Engineer: The target is the calponin-homology domain of human Hook homolog 1: LPLCDSLMIWLQTFNTASPCQDVKQLTSGVAMAQVLHQIDAAWFNESWLSRIKEDVGDNWRIKASNVKKVLQGIMSYYHEFLGQQISEALIPDLNQITECSDPVELGRLLQLILGCA

The starting antibody Fv is: VH: QVELVQSGAEVKKPGESLKISCKGSGYTLKNVYIGWVRQAPGKGLEWMGEIDMEKGTAEYSPSFQGQVTISADKSISTAYLQWSSLKASDTAMYYCARRDYFSLSAEYWGQGTLVTVSS VL: DIALTQPASVSGSPGQSITISCTGTSSVNIKNLFVSWYQQHPGKAPKLMIYEDDLRSSGVSNRFSGSKSGNTASLTISGLQAEDEADYYCSSYLGKDTGTVFGGGTKLTVL

Predicted structure:
Amino acid sequence: LPLCDSLMIWLQTFNTASPCQDVKQLTSGVAMAQVLHQIDAAWFNESWLSRIKEDVGDNWRIKASNVKKVLQGIMSYYHEFLGQQISEALIPDLNQITECSDPVELGRLLQLILGCA
Amino acid sequence: QVELVQSGAEVKKPGESLKISCKGSGYTLKNVYIGWVRQAPGKGLEWMGEIDMEKGTAEYSPSFQGQVTISADKSISTAYLQWSSLKASDTAMYYCARRDYFSLSAEYWGQGTLVTVSS
Amino acid sequence: DIALTQPASVSGSPGQSITISCTGTSSVNIKNLFVSWYQQHPGKAPKLMIYEDDLRSSGVSNRFSGSKSGNTASLTISGLQAEDEADYYCSSYLGKDTGTVFGGGTKLTVL
Repeated sequence: LPLCDSLMIWLQTFNTASPCQDVKQLTSGVAMAQVLHQIDAAWFNESWLSRIKEDVGDNWRIKASNVKKVLQGIMSYYHEFLGQQISEALIPDLNQITECSDPVELGRLLQLILGCA
Repeated sequence: QVELVQSGAEVKKPGESLKISCKGSGYTLKNVYIGWVRQAPGKGLEWMGEIDMEKGTAEYSPSFQGQVTISADKSISTAYLQWSSLKASDTAMYYCARRDYFSLSAEYWGQGTLVTVSS
Repeated sequence: DIALTQPASVSGSPGQSITISCTGTSSVNIKNLFVSWYQQHPGKAPKLMIYEDDLRSSGVSNRFSGSKSGNTASLTISGLQAEDEADYYCSSYLGKDTGTVFGGGTKLTVL
């Protein structure tokens, strides 16, 4: 399986309210944020989750804002909780996720989420 | 240190063409959008459209689609707003503003370019 | 056809608090969108004050606060000062078919 598809199967083992059945459904960032909340609710708490806008439709700019917050949360978690730095080369190109539904860049983001688990 | 410097005021007659500029400094072009905002004398702000400075692709407000052209020269970090045939109703202050791809708001603004169109 | 409705003017005395509203029209729902607020003094470019409904832009006094409830966003200025006298605009991105819109603007007078 492509990396993105394998990581999506893993993501689907969480019980999220937002759908995560395909790449396009994940581009809103909502399901990924809900997974992070389940992984560590003390760090990815209700206040953090409340900044993620649900029900965004095809509003690409709100999707971009959501996905950026997801990445920022992950980077803070690695640095401040796990004591790790994420290499610049491992940071996904978020506009390819939100604008193009790029499964390669989404897979890279999902890999970072797996690292939080 | 982000700075947007716009070209100077213009006085034009109806039917003339015009191209005004917005030169940016203090940032790289990745994920940068330059938008154009119109403000007619004594009136409010109107978003006209914006351009992806890296890709050169522009998006327009429905109200301004086909009325103006937004373009860029990324080699000099400059965005442009252009009319092929000015109307008296184009008299306004025109601002450029910078937003990040991931933001829905513009934090940095140019000083404005006053365009006056009268016979 | 204005997508975001603001009062044309508000006034207050130095030291008071005032609130400026921004409401989506019947065809515009801002509940699940982000609202920004801009201040504009005469002859000057707009300045971003509040983004994402309630976050202050860098360097903006904590006297400025934003909130949103349902289809109405609010900008509140506490401890009103003379330099707060300006025009205030709310703004939101409504989606690719409409783009960004500004409210009609509110002139704040400090008496």

Where do they meet?

Analyst: Every structure and binding outcome here is computed rather than measured. Numbering is sequential along each chain; antibody residues are marked heavy or light, and unmarked residues are the target's.

The site is largely helical. Light E52, D53 and D54 form salt bridges with a basic patch of R51, K53 and K69. Heavy E50 pairs with R61. In CDR-H3, heavy Y101 and F102 rest against a surface that includes A64, K68, L94, N95 and E99.

Engineer: In the first round, do heavy L104W and light N32Y strengthen, weaken or preserve binding?

Analyst: They weaken it greatly, by this estimate. In the parent, our best design so far, heavy L104 lies against R61, while light N32 grazes K53, I62 and their neighbours. The variant cannot be placed reliably. Two larger aromatic side chains may crowd the interface, but neither swap can be singled out.

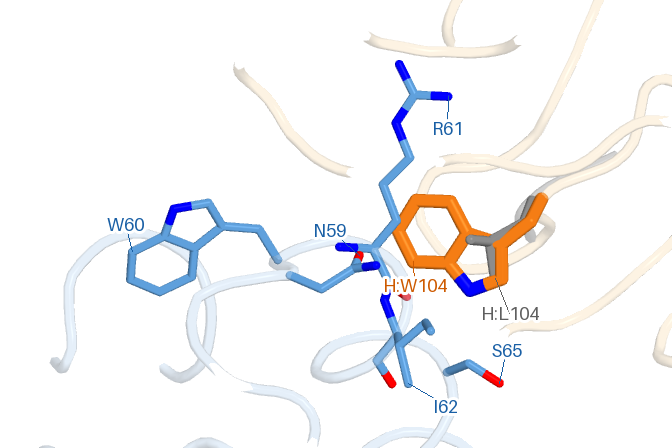
Heavy L104W is laid onto the parent's pose near W60, R61 and I62, with the old side chain gray, the new one orange and target residues blue. These views use one predicted model apiece and draw its polar contacts as dashes; the discussion ignores those that don't recur across predictions.

Engineer: Should heavy E59N with light F34I be considered a gain-of-binding variant?

Analyst: No, it loses predicted binding. Heavy 59 gives up its charge and a marginal contact with R61. Light 34 still meets K53, though isoleucine lacks the flat ring. Weaker attraction or poorer packing could be responsible.

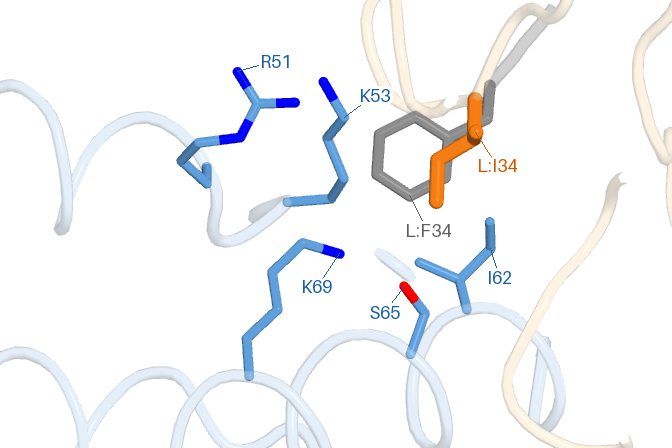
Light F34I is shown with R51, K53 and I62.

Engineer: I need a binder at least as good as the parent. Does heavy Y101R with light N32G clear that bar?

Analyst: Yes, it is predicted to surpass it and becomes the parent. Arginine keeps tyrosine's hydrogen bond to T98 and adds one to N95, a salt bridge with E99 and packing against W60. Its long, positively charged side chain seems suited to an aromatic beside an acid. Light G32 only brushes K53, while heavy Y33 and light Y93 gain contacts with W60. Either swap may contribute.

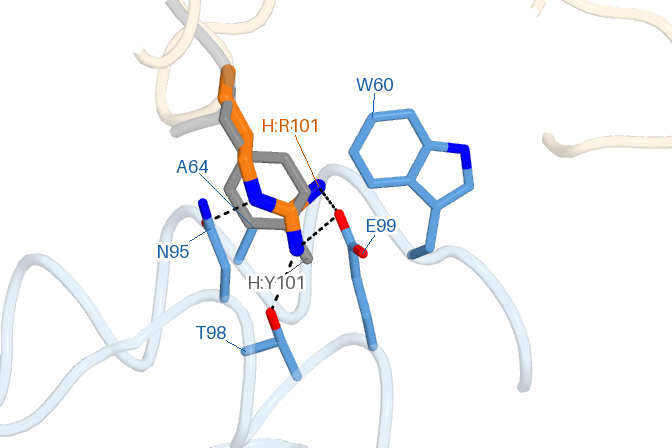
Heavy Y101R is shown with W60, N95, T98 and E99.

Engineer: Would heavy F102E and L104V tighten or loosen the grip?

Analyst: Loosen it sharply, in the prediction. Heavy 102 still reaches A64 and K68 but loses L94, and heavy 104 keeps R61 but loses I62. A salt bridge from heavy E59 to R61 also goes. Lost hydrophobic packing is a plausible cause.

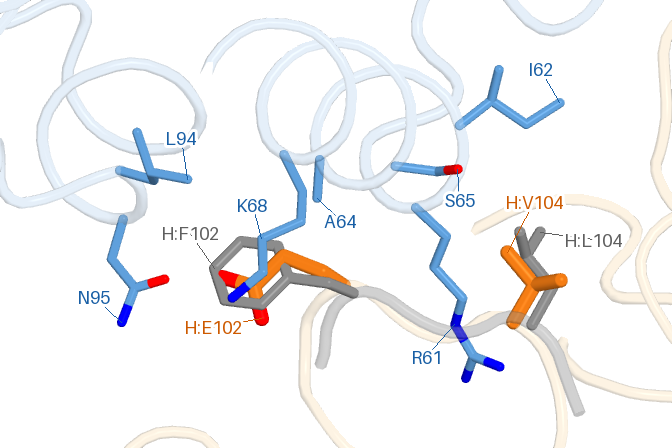
Heavy F102E and L104V are shown with R61, I62, K68 and L94.

Engineer: What is your best estimate of how heavy Y33I and F102P affect binding?

Analyst: They weaken it severely, by this estimate. The swaps remove the ring of heavy Y33 from W60 and that of heavy F102 from A64, K68 and L94. Proline may also distort the loop, but there is no dependable pose to inspect.

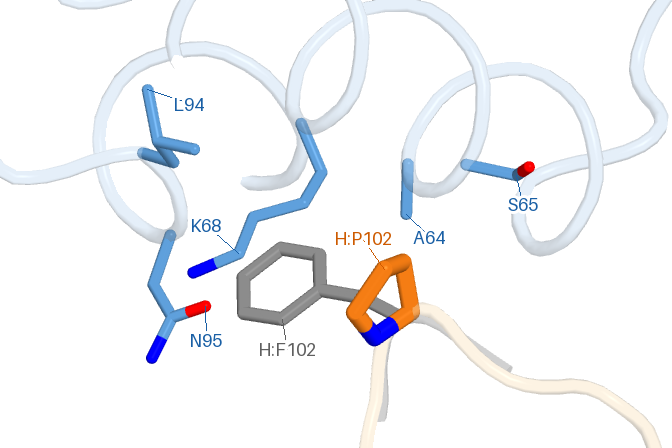
Heavy F102P is laid onto the parent's pose near A64, K68 and L94.

Engineer: Do heavy L104P and light F34Y count as a gain of binding?

Analyst: Yes, a predicted gain, and both carry forward. Tyrosine keeps the packing against K53 and I62, extends it to S65, and hydrogen-bonds to S65 and the R51 backbone. Light Y93 also settles against W60. Heavy P104 merely skims R61, where leucine leaned on R61 and I62. The new hydroxyl may outweigh that loss, though proline could also help by stiffening its loop.

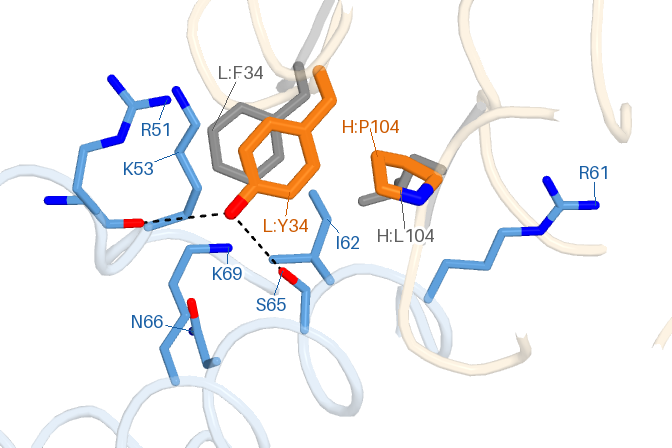
Light F34Y and heavy L104P are shown with R51, R61, I62 and S65.

Engineer: Does light D53S with light G95K at least match the parent?

Analyst: No, its predicted binding falls short. Serine drops the salt bridge with K53, and lysine finds no lasting partner where glycine brushed N59. The hydrogen bond from heavy R101 to T98 and light Y93's packing against W60 also go. A more positive light chain probably suits this basic surface less well.

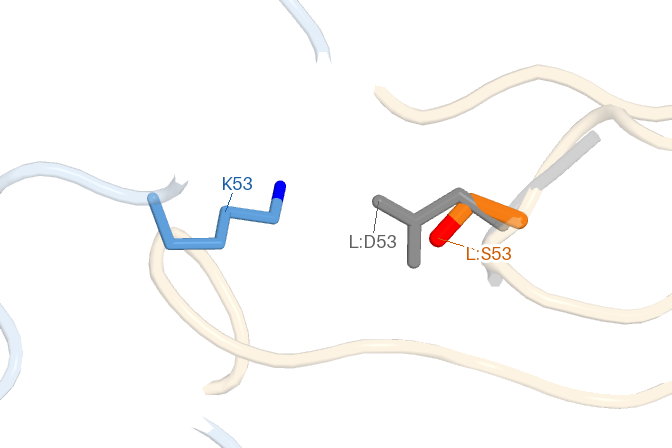
Light D53S is shown with K53.

Engineer: Would heavy R99H and light L33I tighten or loosen the hold?

Analyst: Loosen it, as modelled. Heavy R99 packs against R61 despite their like charges, whereas histidine hardly reaches it, and light T100 loses its hydrogen bond to R61. Light 33 stays at the fringe of K53, N59 and I62. Relieving the apparent repulsion may cost useful packing.

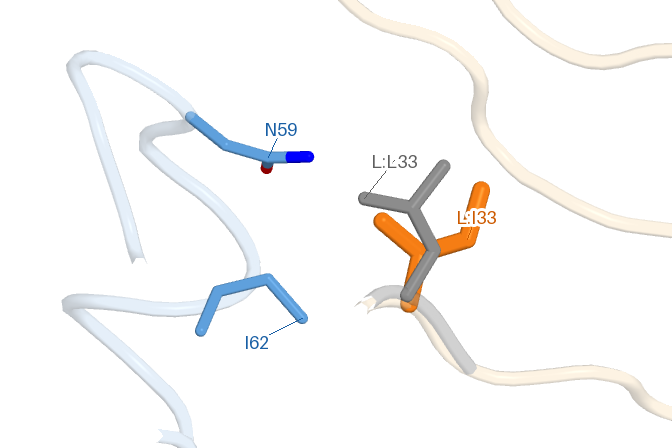
Light L33I is shown with N59 and I62.

Engineer: Do heavy N31S and light D53Y strengthen, weaken or preserve binding?

Analyst: They weaken it greatly, by this estimate. Heavy 31 keeps its hydrogen bond to N95, but light 53 trades the K53 salt bridge for a glancing contact. Light E52 loses its bridge to R51, light Y34 its packing against S65, and heavy R101 its packing against N95. Disruption at the basic patch seems the likelier cause.

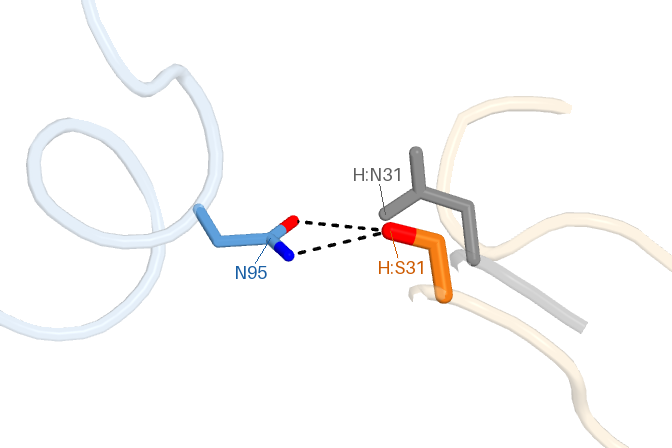
Heavy N31S is shown with N95.

Engineer: Is heavy R99P with light E52D a gain-of-binding variant?

Analyst: No, the predicted loss is large. The shorter aspartate keeps K69 but loses both the salt bridge and the backbone hydrogen bond with R51. Proline scarcely touches R61, where arginine packed. Light L55 comes off R51, and light T100 loses its bond to R61. A new bridge from heavy K30 to D93 apparently cannot compensate.

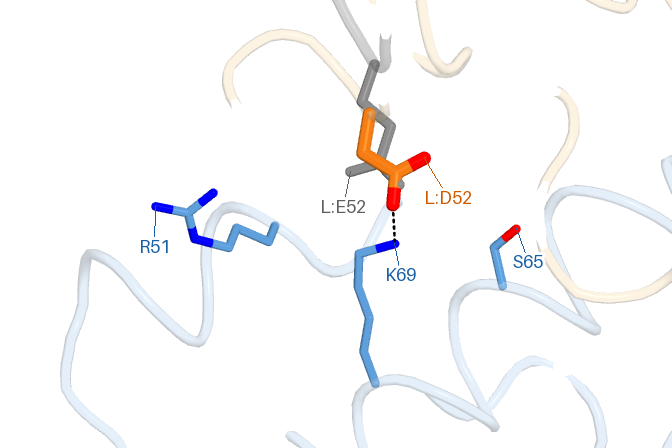
Light E52D is shown with R51, S65 and K69.

Engineer: Do heavy S103A and A106R clear the bar set by the parent?

Analyst: Yes, they surpass it in the prediction, giving a new parent. Neither CDR-H3 position touches the target consistently before or after, so direct contacts do not explain this. Elsewhere, heavy K30 bridges to D93, heavy F102 reaches N95, and light E52 hydrogen-bonds to S65. Meanwhile heavy N31, K55 and R99 lose interactions with N95, E99 and R61, respectively. The loop may be seated differently.

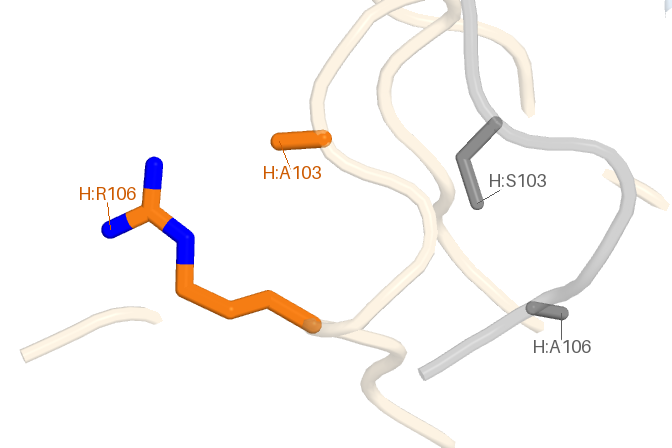
Heavy S103A and A106R are shown with the old binder laid onto the new pose and no target residue close enough to draw.

Engineer: Would heavy R101F and light Y34R tighten or loosen the grip?

Analyst: Loosen it drastically, as computed, and no trustworthy pose emerges. Phenylalanine cannot replace heavy R101's salt bridge with E99. At light 34, arginine removes the ring lying against K53, I62 and S65 and would bring positive charge to the basic patch. Either could be costly.

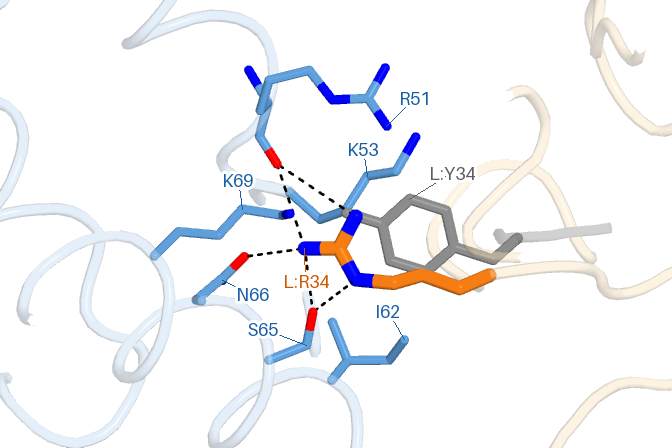
Light Y34R is shown with R51, K53, I62 and S65.

Engineer: What is your estimate for heavy F102Q with light K96E?

Analyst: Much weaker predicted binding, with the placement uncertain. Light K96 only grazes D58, though glutamate there might be repelled. Heavy F102 covers A64, K68, L94 and N95, so exchanging its ring for a polar amide is the stronger suspect.

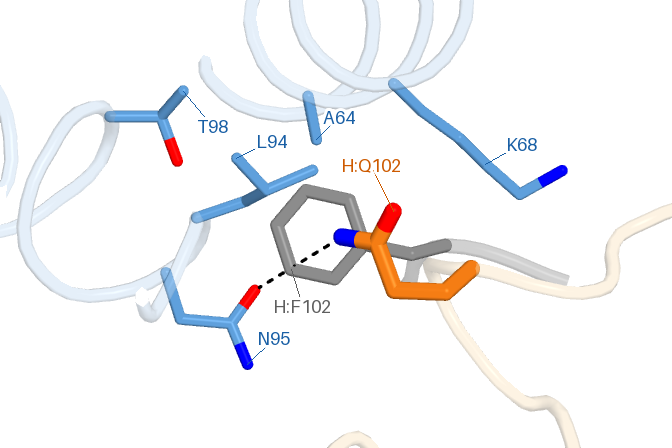
Heavy F102Q is shown with A64, K68, L94 and N95.

Engineer: Should heavy F102L with light T100W be considered a gain?

Analyst: No, predicted binding drops steeply. Leucine keeps L94 and makes a backbone hydrogen bond with K68, but loses the ring's broader packing. Tryptophan lies against R61 without threonine's hydrogen bond. Heavy N31 regains its bond to N95, while light Y34 loses its bond to R51. Hydrophobicity alone may not suffice at heavy 102, though the second swap clouds that reading.

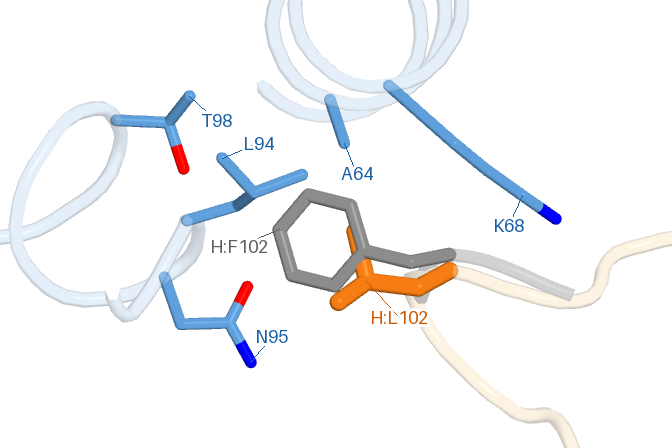
Heavy F102L is shown with A64, K68 and L94.

Engineer: Is heavy E50L with heavy R101V at least as good as the parent?

Analyst: No, it is expected to fall short. The swaps remove salt bridges with R61 and E99, respectively. Leucine just brushes W60, valine still packs against it, and light T100 loses its bond to R61. New hydrogen bonds from heavy F102 to K68 and light Y34 to K69 seem not to repay the lost charge pairs.

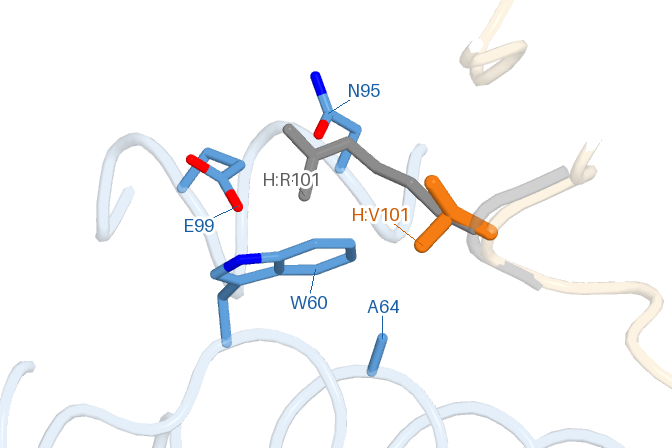
Heavy R101V is shown with W60, N95 and E99.

Engineer: Would heavy N31T and light L33I tighten or loosen the hold?

Analyst: Neither, likely; predicted binding is about the same, so the parent stays. Faint contacts become packing, heavy T31 against N95 and light I33 against I62, without evident benefit. Tolerance of light L33I here suggests that heavy R99H was the liability in their shared round.

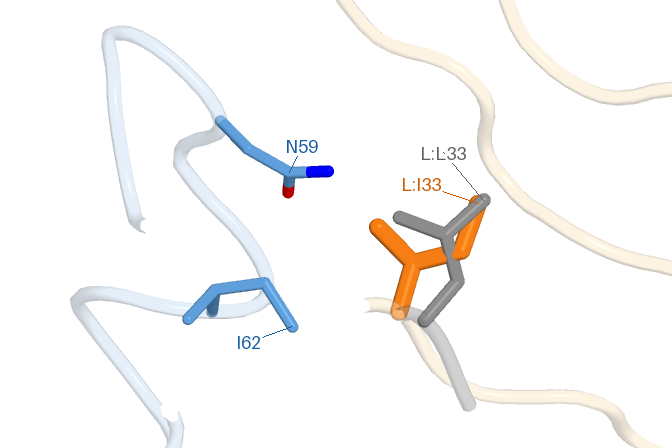
Light L33I is shown beside N59 and I62.

Engineer: Do heavy R101N and light G32F strengthen, weaken or preserve binding?

Analyst: They weaken it greatly, by this estimate. Asparagine keeps W60 but loses the E99 bridge, and phenylalanine, like glycine, only skims K53 and I62. Heavy Y33 and K55 pick up E99, but acidic heavy D52 also approaches it. Light Y34 loses its bond to R51 and light D53 its bridge to K53, suggesting disturbance on both chains.

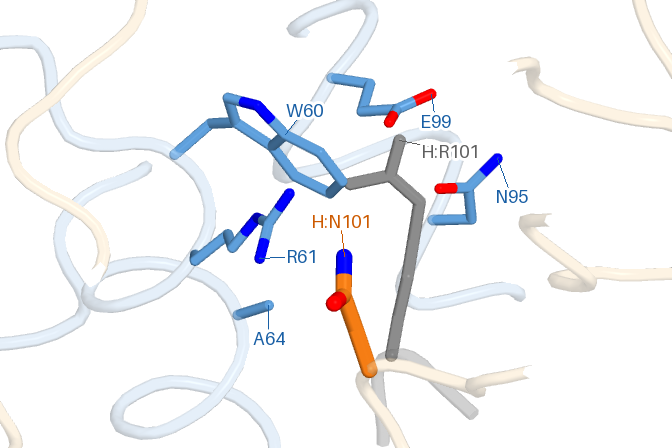
Heavy R101N is shown with W60, N95 and E99.

Engineer: Which design is best overall?

Analyst: The one carrying heavy Y101R, S103A, L104P and A106R with light N32G and F34Y. It is predicted to bind far better than the start, with a confidently modelled interface: VH: QVELVQSGAEVKKPGESLKISCKGSGYTLKNVYIGWVRQAPGKGLEWMGEIDMEKGTAEYSPSFQGQVTISADKSISTAYLQWSSLKASDTAMYYCARRDRFAPSREYWGQGTLVTVSS VL: DIALTQPASVSGSPGQSITISCTGTSSVNIKGLYVSWYQQHPGKAPKLMIYEDDLRSSGVSNRFSGSKSGNTASLTISGLQAEDEADYYCSSYLGKDTGTVFGGGTKLTVL

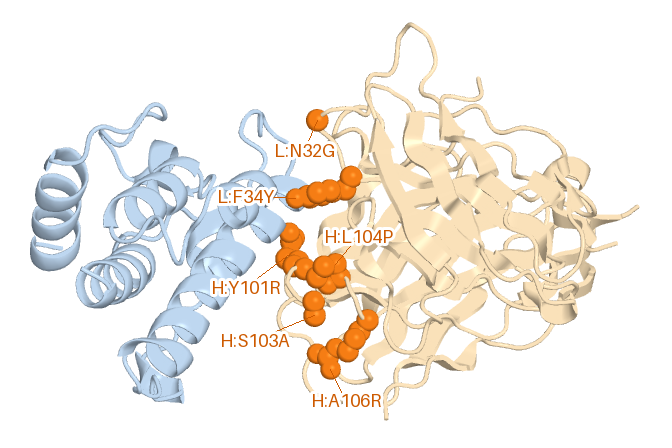
The whole final complex is shown with the target pale blue, the binder pale orange and side chains that differ from the start as orange spheres.

Engineer: What does this target want from a binder?

Analyst: The swaps come in pairs, so individual preferences are inferred. The predictions favor arginine at heavy 101 to span W60 and E99, phenylalanine at heavy 102 to cover A64, K68 and L94, and tyrosine at light 34 to combine packing with hydrogen bonds. They favor acids facing the basic patch, especially light E52 and D53, and keeping heavy E50, heavy R99 and light T100 around R61. Loop positions without direct contact can matter too.

They argue against removing those charge pairs, replacing the ring at heavy 102, adding positive charge beside the basic patch, or putting bulky aromatics at heavy 104 and light 32.